# A nanobody against a CTLH domain-containing protein

An arginine closes the target sequence, offering a binder both a long, positively charged side chain and the backbone of a chain end. The target is a CTLH domain-containing protein from Acrocarpospora corrugata, and the binder is a nanobody, numbered sequentially along its chain. All structures and shifts in binding described here were computed, not measured.

Target sequence: MAQDKAAEMLRNLVSFLRARSWNDSRRILDEHPELLYSAASDMLAIMIQDPQTTAMVYPGLSQAKRDPLLREHLGLLRRCREVGVGRAFAELEGR

Starting nanobody: QVQLQESGGGLVQPGGSLRLSCAASGRTFSTYAMGWFRQAPGKGREFVASIDRDGTTTDYTDSVKGRFTISRDNAKNTMYLQMNNLKPEDTATYYCARKKPGYKGFFIESMDHWGQGTQVTVSS

The two are predicted to dock like this:
Amino acid sequence: MAQDKAAEMLRNLVSFLRARSWNDSRRILDEHPELLYSAASDMLAIMIQDPQTTAMVYPGLSQAKRDPLLREHLGLLRRCREVGVGRAFAELEGR
Amino acid sequence: QVQLQESGGGLVQPGGSLRLSCAASGRTFSTYAMGWFRQAPGKGREFVASIDRDGTTTDYTDSVKGRFTISRDNAKNTMYLQMNNLKPEDTATYYCARKKPGYKGFFIESMDHWGQGTQVTVSS
Repeated sequence: MAQDKAAEMLRNLVSFLRARSWNDSRRILDEHPELLYSAASDMLAIMIQDPQTTAMVYPGLSQAKRDPLLREHLGLLRRCREVGVGRAFAELEGR
Repeated sequence: QVQLQESGGGLVQPGGSLRLSCAASGRTFSTYAMGWFRQAPGKGREFVASIDRDGTTTDYTDSVKGRFTISRDNAKNTMYLQMNNLKPEDTATYYCARKKPGYKGFFIESMDHWGQGTQVTVSS
């Protein structure tokens, strides 16, 4: 049961990362609010340290392109906890 | 339909400077993030610099940091790239591009409009 929950969270985190638009990532986050828990952002922070793992998330991107994008998602998840999902995603507009 | 037009390219010696401009048609320029890309002969188009819609957040590829400055003037519907201390490796066709609203990153696939390009040649 704990392994099933962790695996489900990982799958939803990867879906959140792979979405092409911020609107799609917002939809995934709204549907899977466990991604707002520190466990999800902690998992992402660990993943960023391992290029083989991040290459599995974005197989078509070089590490130079993966790292800034992943750190942007990590910052976004942390910001969501600080100011709420709506405000955090609104801060991305015009970026 | 928006149109983007670059200008300001040319031939310059190493160490020289150029200022590129990107003029945008239409009334929506100030609502879009923008970027500069470049393409050297025989190579793919690569990211150079980006700027958010109000000019507050900028980013640069590592090879141009400290030498290039992106800016924008929303009243004139124009984005700029000030290029200082130019090197032969900066020789390329430079393109301005408009980012699709709500898309992640300044990738070629995330741009919905491109200028026709302006040539920058850095040669002695």

The starting model covered three patches. At the target's tail, Glu93 to Arg95, sat the binder's Ala33 (CDR1), Arg53 (CDR2) and Lys99 (CDR3). Gly102 and Lys104 of CDR3 met the target's Ala19 to Ser21 loop and nearby helices, while Phe107 lay against target Lys65 and Leu69. Each mutant was made from the best design so far, the parent, and compared with it.

## 1. Arg53 to Trp, Thr57 to Asp, Phe106 to Asp

Arg53 lay against target Glu93 and Gly94, with a backbone hydrogen bond to the latter. Thr57 in CDR2 and Phe106 in CDR3 only grazed target Arg95. The predicted outcome was a steep decline in binding. The mutant could not be placed reliably, so no single change can be blamed, though losing a positive charge and adding acids may have suited Glu93 poorly.

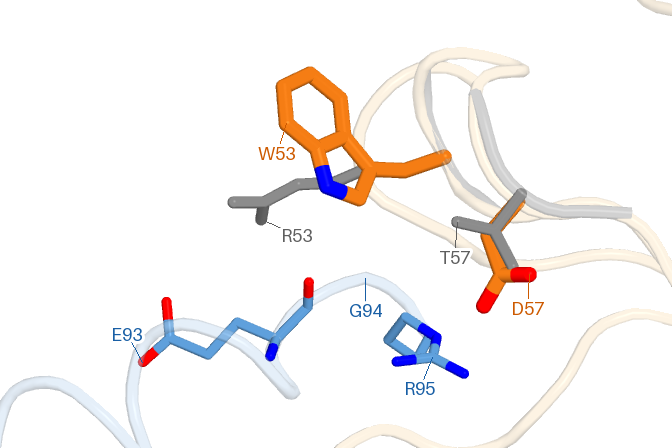
Arg53 to Trp and Thr57 to Asp on the parent's pose near Glu93, Gly94 and Arg95, with old side chains gray, new ones orange and target residues blue. The close-ups each come from a single predicted structure, whose polar contacts are dashed; the text counts only contacts that most of the models share.

## 2. Arg53 to Lys, Glu109 to Asp

Both changes preserved charge. Arg53 bordered the target's tail, whereas Glu109 in CDR3 had no lasting contact. In silico, this looked like an upgrade. Lys53 kept the bond to Gly94 but left Glu93, and Asp109 formed a salt bridge with target Arg20. The shorter acid probably placed its charge better, although the changes were not tested separately. Both were carried forward.

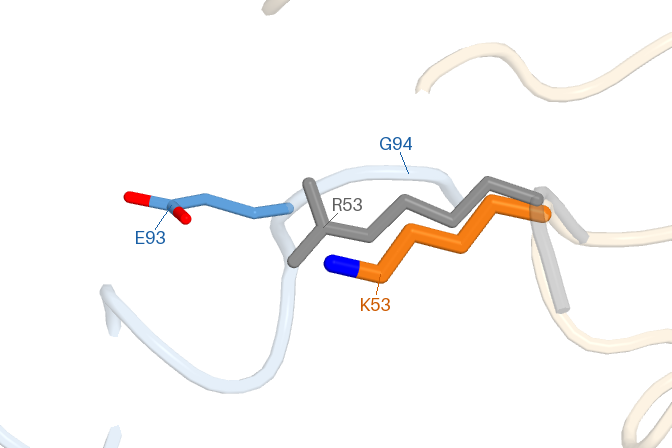
Arg53 to Lys beside target Glu93 and Gly94.

## 3. Lys104 to Gly, Phe107 to Tyr

Lys104 lay along target Ala19 to Trp22 and His73. It hydrogen-bonded to the backbones of Phe16 and Ala19 and to Ser25 and His73, while its own backbone paired with Arg20. Phe107 rested on target Leu61 and Lys65. Predicted binding was much weaker than the parent's, and no dependable pose emerged. Stripping away the lysine's network is the likeliest cause, but the tyrosine may have contributed.

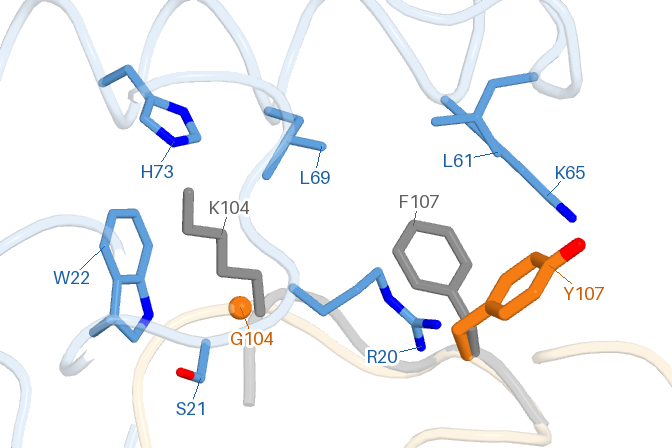
Lys104 to Gly and Phe107 to Tyr on the parent's pose, with target Arg20, Trp22, Leu61, Lys65 and His73.

## 4. Ala33 to Arg, Lys104 to Tyr

Ala33 sat against target Arg95, and Lys104 held the network around Ala19. These changes left a binder predicted to be weaker. The pose shifted, with salt bridges forming from Arg33 to target Glu72 and from binder Asp59 to target Arg71, while Asp52 and Lys53 left the tail. Tyr104 kept much of the packing and the bonds to Arg20 and Ser25, but lost those to Phe16, Ala19 and His73. A ring apparently could fill the space without replacing the amine, and Arg95 may have repelled Arg33.

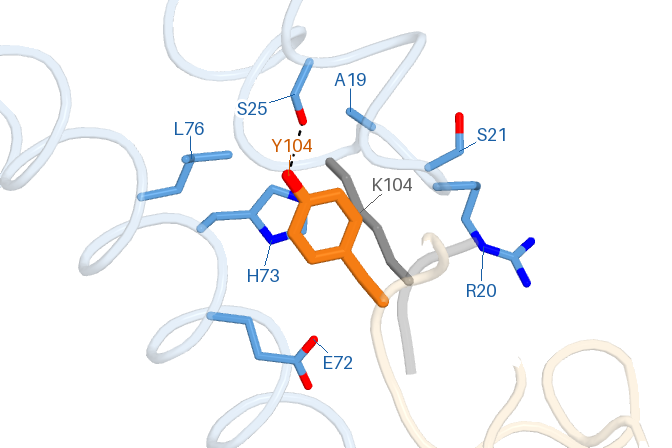
Lys104 to Tyr among target Ala19, Arg20, Ser21, Ser25, Glu72 and His73.

## 5. Tyr103 to Val, Ile108 to Thr, Ser110 to Leu

In CDR3, Tyr103 brushed target Arg20 to Trp22, Ile108 had no steady partner, and Ser110 just reached Arg20. The mutant was predicted to engage the target more tightly than the parent. Val103 and Thr108 stayed as peripheral as their predecessors, but Leu110 settled against Arg20. An arginine's stem offers nonpolar surface, which makes the leucine a plausible, though unisolated, source of the gain. All three changes entered the parent.

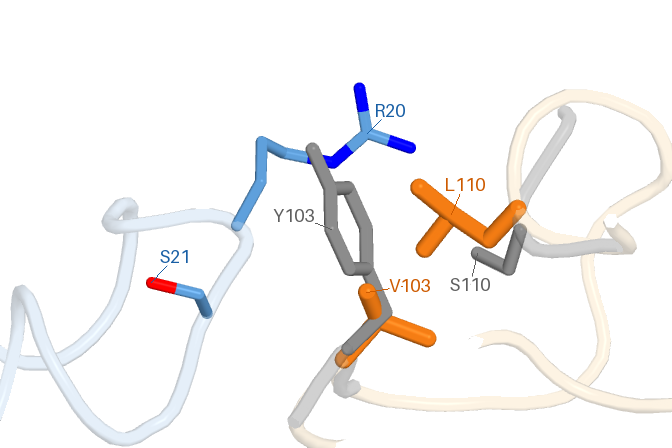
Tyr103 to Val and Ser110 to Leu near target Arg20 and Ser21.

## 6. Asp52 to Thr, Phe107 to Trp

Asp52 in CDR2 lightly touched target Gly94 and Arg95, and Phe107 lay on Leu61 and Lys65. The computed result was a large decline in binding. In a shifted pose, Trp107 met Arg20 and Leu61, and Thr52 had no stable contact. Binder Phe47 reached target Lys65 and Lys53 reached Arg95, but the Ala33 contact and the hydrogen bonds from Lys53 and Lys99 to the tail disappeared. Either change could have disturbed the fit.

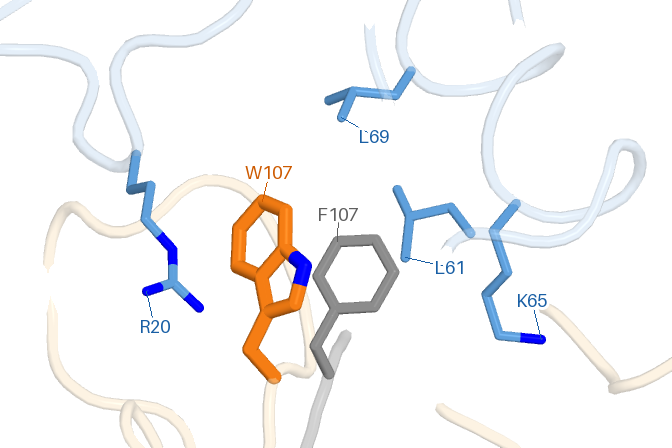
Phe107 to Trp with target Arg20, Leu61, Lys65 and Leu69.

## 7. Val103 to Phe, Phe107 to Val, Asp109 to Glu

Val103 skimmed target Arg20 to Trp22, Phe107 covered Leu61 and Lys65, and Asp109 paired with Arg20. In silico, this was a severe downgrade, with no trustworthy pose. The starting design had accommodated an aromatic at 103 and glutamate at 109, so suspicion falls mostly on shrinking Phe107, perhaps compounded by losing the salt bridge.

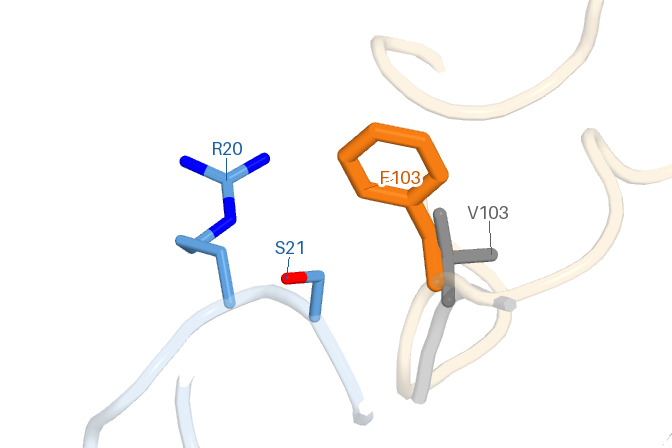
Val103 to Phe next to target Arg20 and Ser21.

## 8. Lys99 to Glu

Lys99 lay against target Arg95 and hydrogen-bonded to its backbone. Binding was predicted to weaken sharply, and the complex could not be modelled with confidence. An acid might seem a natural partner for arginine, but the lysine's bond was to the main chain. Glutamate cannot donate that bond and would probably be repelled by a terminal carboxylate there.

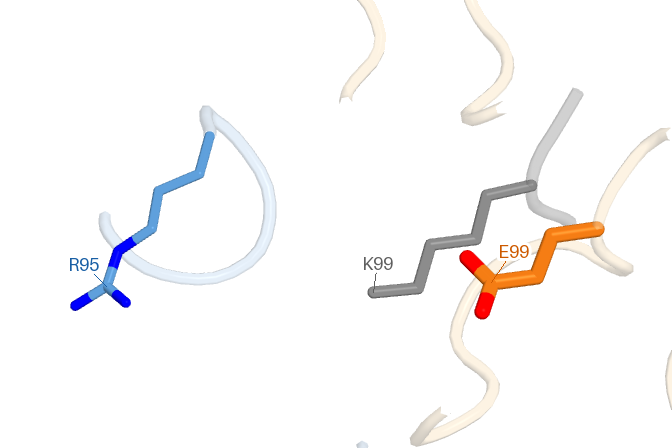
Lys99 to Glu beside target Arg95.

## 9. Thr31 to Ala, Val103 to Tyr, Leu110 to Ile

Thr31 in CDR1 grazed target Gly94, Val103 grazed Arg20 to Trp22, and Leu110 leaned on Arg20. The changes gave a weaker predicted binder. Ala31 and Tyr103 remained marginal, while Ile110 lost most of the contact with Arg20. Isoleucine branches closer to the backbone and may have fitted less well, though the other changes could share responsibility.

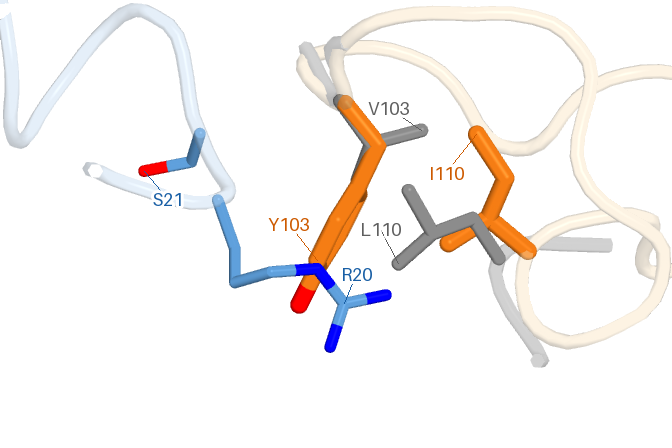
Val103 to Tyr and Leu110 to Ile near target Arg20 and Ser21.

## 10. Asp52 to Phe, Leu110 to Glu

Asp52 sat at the fringe of target Gly94 and Arg95, and Leu110 lay along Arg20. This mutant was expected to bind far less tightly than the parent. Phe52 pressed against Arg95 and Glu110 made a salt bridge with Arg20, yet the tail again lost Ala33 and its hydrogen bonds with Lys53 and Lys99. The same losses in mutant 6 point toward position 52, and the new contacts evidently did not compensate.

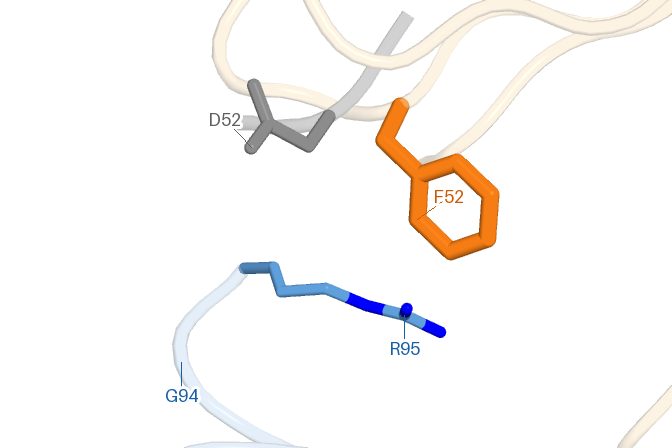
Asp52 to Phe by target Gly94 and Arg95.

## 11. Asp52 to Gly, Val103 to Leu, Lys104 to Asp

Asp52 and Val103 touched the target only lightly, whereas Lys104 reached in toward target Phe16, Ala19, Ser25 and His73. The prediction was a major decline, without a credible pose. Aspartate is short and negative, a poor partner for the backbone carbonyls that had accepted the lysine's bonds. Removing Asp52 may have added to the damage.

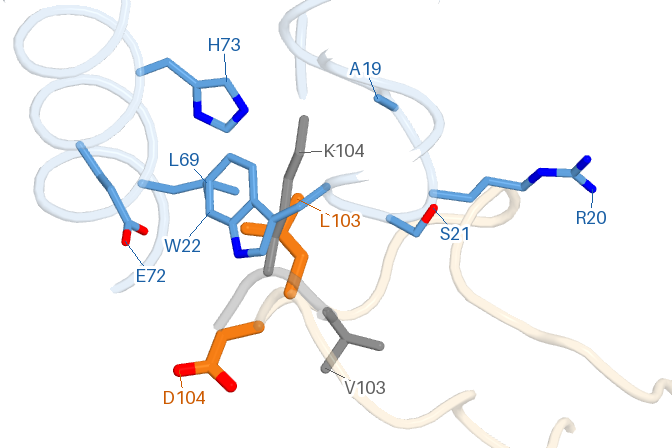
Lys104 to Asp and Val103 to Leu with target Ala19, Arg20, Trp22, Glu72 and His73.

## 12. Ala33 to Val, Lys104 to Ser, Asp109 to Pro

Ala33 contacted target Arg95, Lys104 bonded around Ala19, and Asp109 bridged to Arg20. The calculation showed a pronounced downgrade and left the binder's placement uncertain. Serine probably could not reach the lysine's partners, and proline both removed a charge and constrained CDR3. These effects cannot be separated from that of the bulkier Val33.

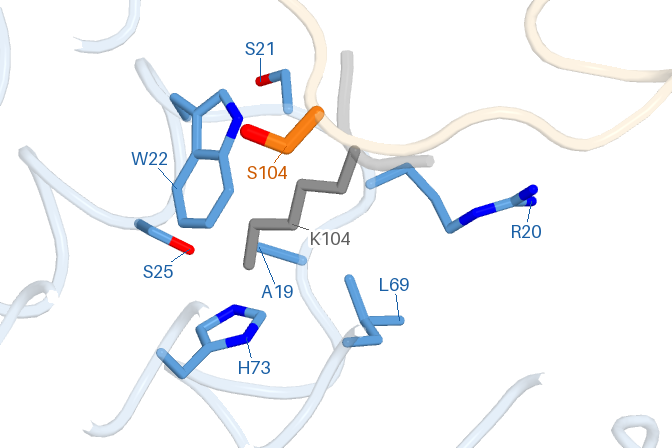
Lys104 to Ser on the parent's pose, among target Ala19, Arg20, Trp22, Ser25 and His73.

## 13. Gly102 to Phe

Gly102 offered only a backbone hydrogen bond to target Trp22. Predicted binding improved over the parent. Phe102 kept that bond and laid its ring against target Trp22, Leu92 and Glu93. Val103 also gained a backbone hydrogen bond to Trp22, while Phe107 lost Lys65. The ring probably covered a largely nonpolar surface that glycine had left bare. This mutant became the parent.

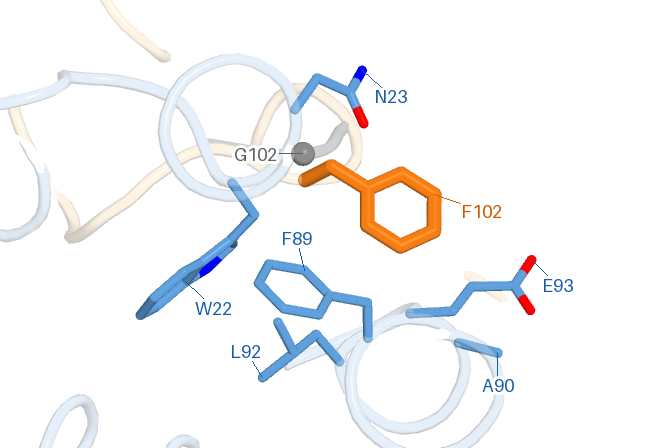
Gly102 to Phe near target Trp22, Phe89, Leu92 and Glu93.

## 14. Asp52 to Glu

Asp52 had only glancing contact with target Gly94 and Arg95, and this change added just a methylene. It left a much weaker binder in the prediction. Glu52 found no steady partner. Phe102 picked up target Asn23, but the Ala33 contact and the tail's bonds with Lys53 and Lys99 were lost. Charge alone was therefore not enough. Aspartate may position those neighbours, a role its own slight contacts would not reveal.

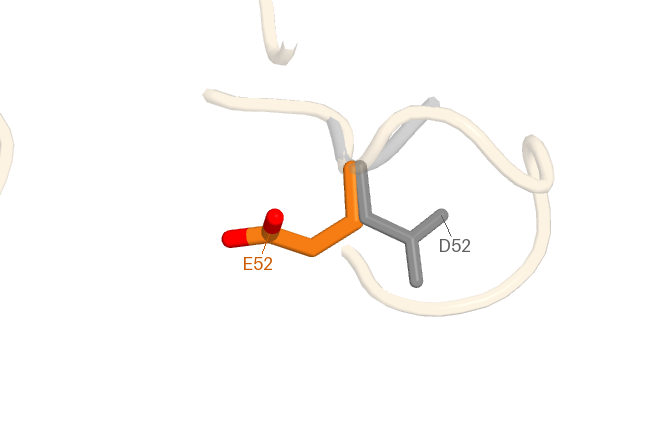
Asp52 to Glu, with the parent laid onto the mutant's pose and no target residue near enough to draw.

## 15. Phe102 to Ile, Phe107 to Trp

Phe102 rested against target Trp22, Leu92 and Glu93, and Phe107 against Leu61. The mutant was modelled as binding much less tightly, and no pose was convincing. Even glycine had supported a pose at 102, so lost packing seems an incomplete explanation. Branching near the backbone may have disturbed the bond to Trp22, or Trp107 may have been too large.

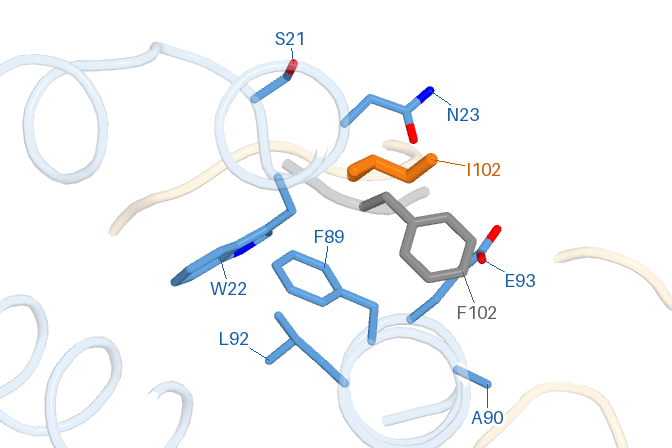
Phe102 to Ile with target Trp22, Asn23, Phe89, Leu92 and Glu93.

## 16. Ala33 to Asn, Asp52 to Asn

Ala33 lay against target Arg95, and Asp52 skirted Gly94 and Arg95. The predicted outcome was a large drop in binding. Both asparagines merely grazed Arg95, Phe102 reached Asn23, and the tail's hydrogen bonds with Lys53 and Lys99 vanished. Asparagine has aspartate's size without its charge, suggesting that position 52 needs both, although Asn33 confounds the comparison.

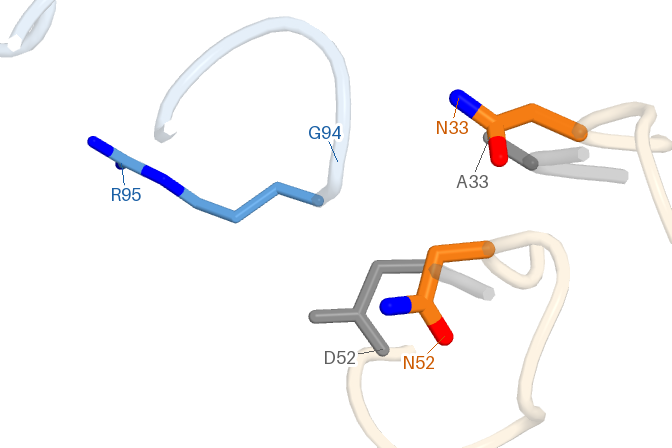
Ala33 to Asn and Asp52 to Asn near target Gly94 and Arg95.

## 17. Phe102 to Thr, Phe107 to Tyr, Leu110 to Phe

Phe102 covered target Trp22, Leu92 and Glu93, Phe107 touched Leu61, and Leu110 flanked Arg20. In silico, this was a heavy downgrade, with no reliable placement. Threonine, like isoleucine, lacks a ring and branches near the backbone, which may have hurt at 102. With packing altered at all three positions, the cause remains open.

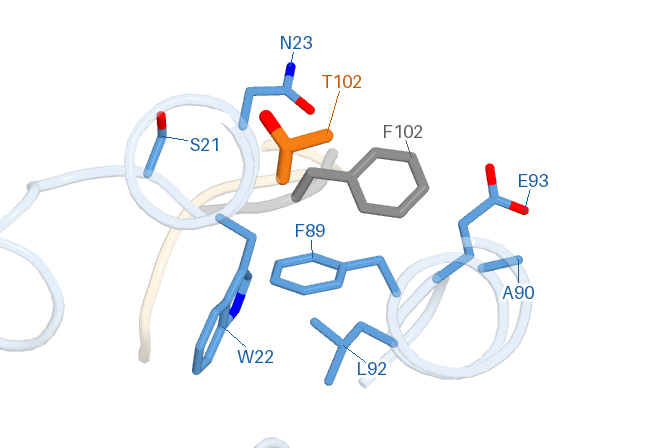
Phe102 to Thr with target Trp22, Asn23, Phe89, Leu92 and Glu93.

## What the target wants from a binder

The best design was mutant 13, carrying Lys53, Phe102, Val103, Thr108, Asp109 and Leu110. Its interface was modelled with confidence, and its predicted binding was far better than at the start.

Final nanobody: QVQLQESGGGLVQPGGSLRLSCAASGRTFSTYAMGWFRQAPGKGREFVASIDKDGTTTDYTDSVKGRFTISRDNAKNTMYLQMNNLKPEDTATYYCARKKPFVKGFFTDLMDHWGQGTQVTVSS

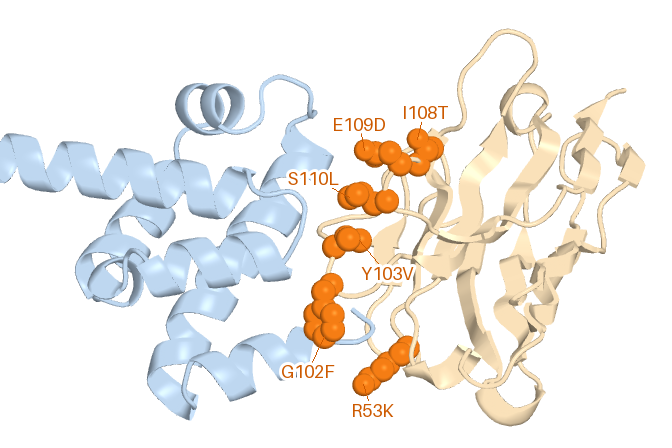
The final complex, with the target pale blue, the binder pale orange and side chains that differ from the start as orange spheres.

At the target's tail, the predictions favor Lys99 bonding to the Arg95 backbone, a small Ala33 alongside, and Lys53 pairing its backbone with Gly94. They also favor Asp52, despite its slight contact, since every mutant replacing it fared far worse.

In CDR3, they favor the reach and amine of Lys104 for target Phe16, Ala19, Ser25 and His73, and an aromatic Phe102 against Trp22 and Leu92. Target Arg20 appears best served by a short acid at 109 and leucine at 110. Phe107 against Leu61 seems worth keeping, though it was never changed alone.

The clearest things to avoid, according to the predictions, are an acid at 99 and a longer acid at 52. Combined changes also argue against replacing Lys104, enlarging Ala33 or putting isoleucine or threonine at 102. New salt bridges did not rescue mutants that lost their hydrogen bonds to the target's tail.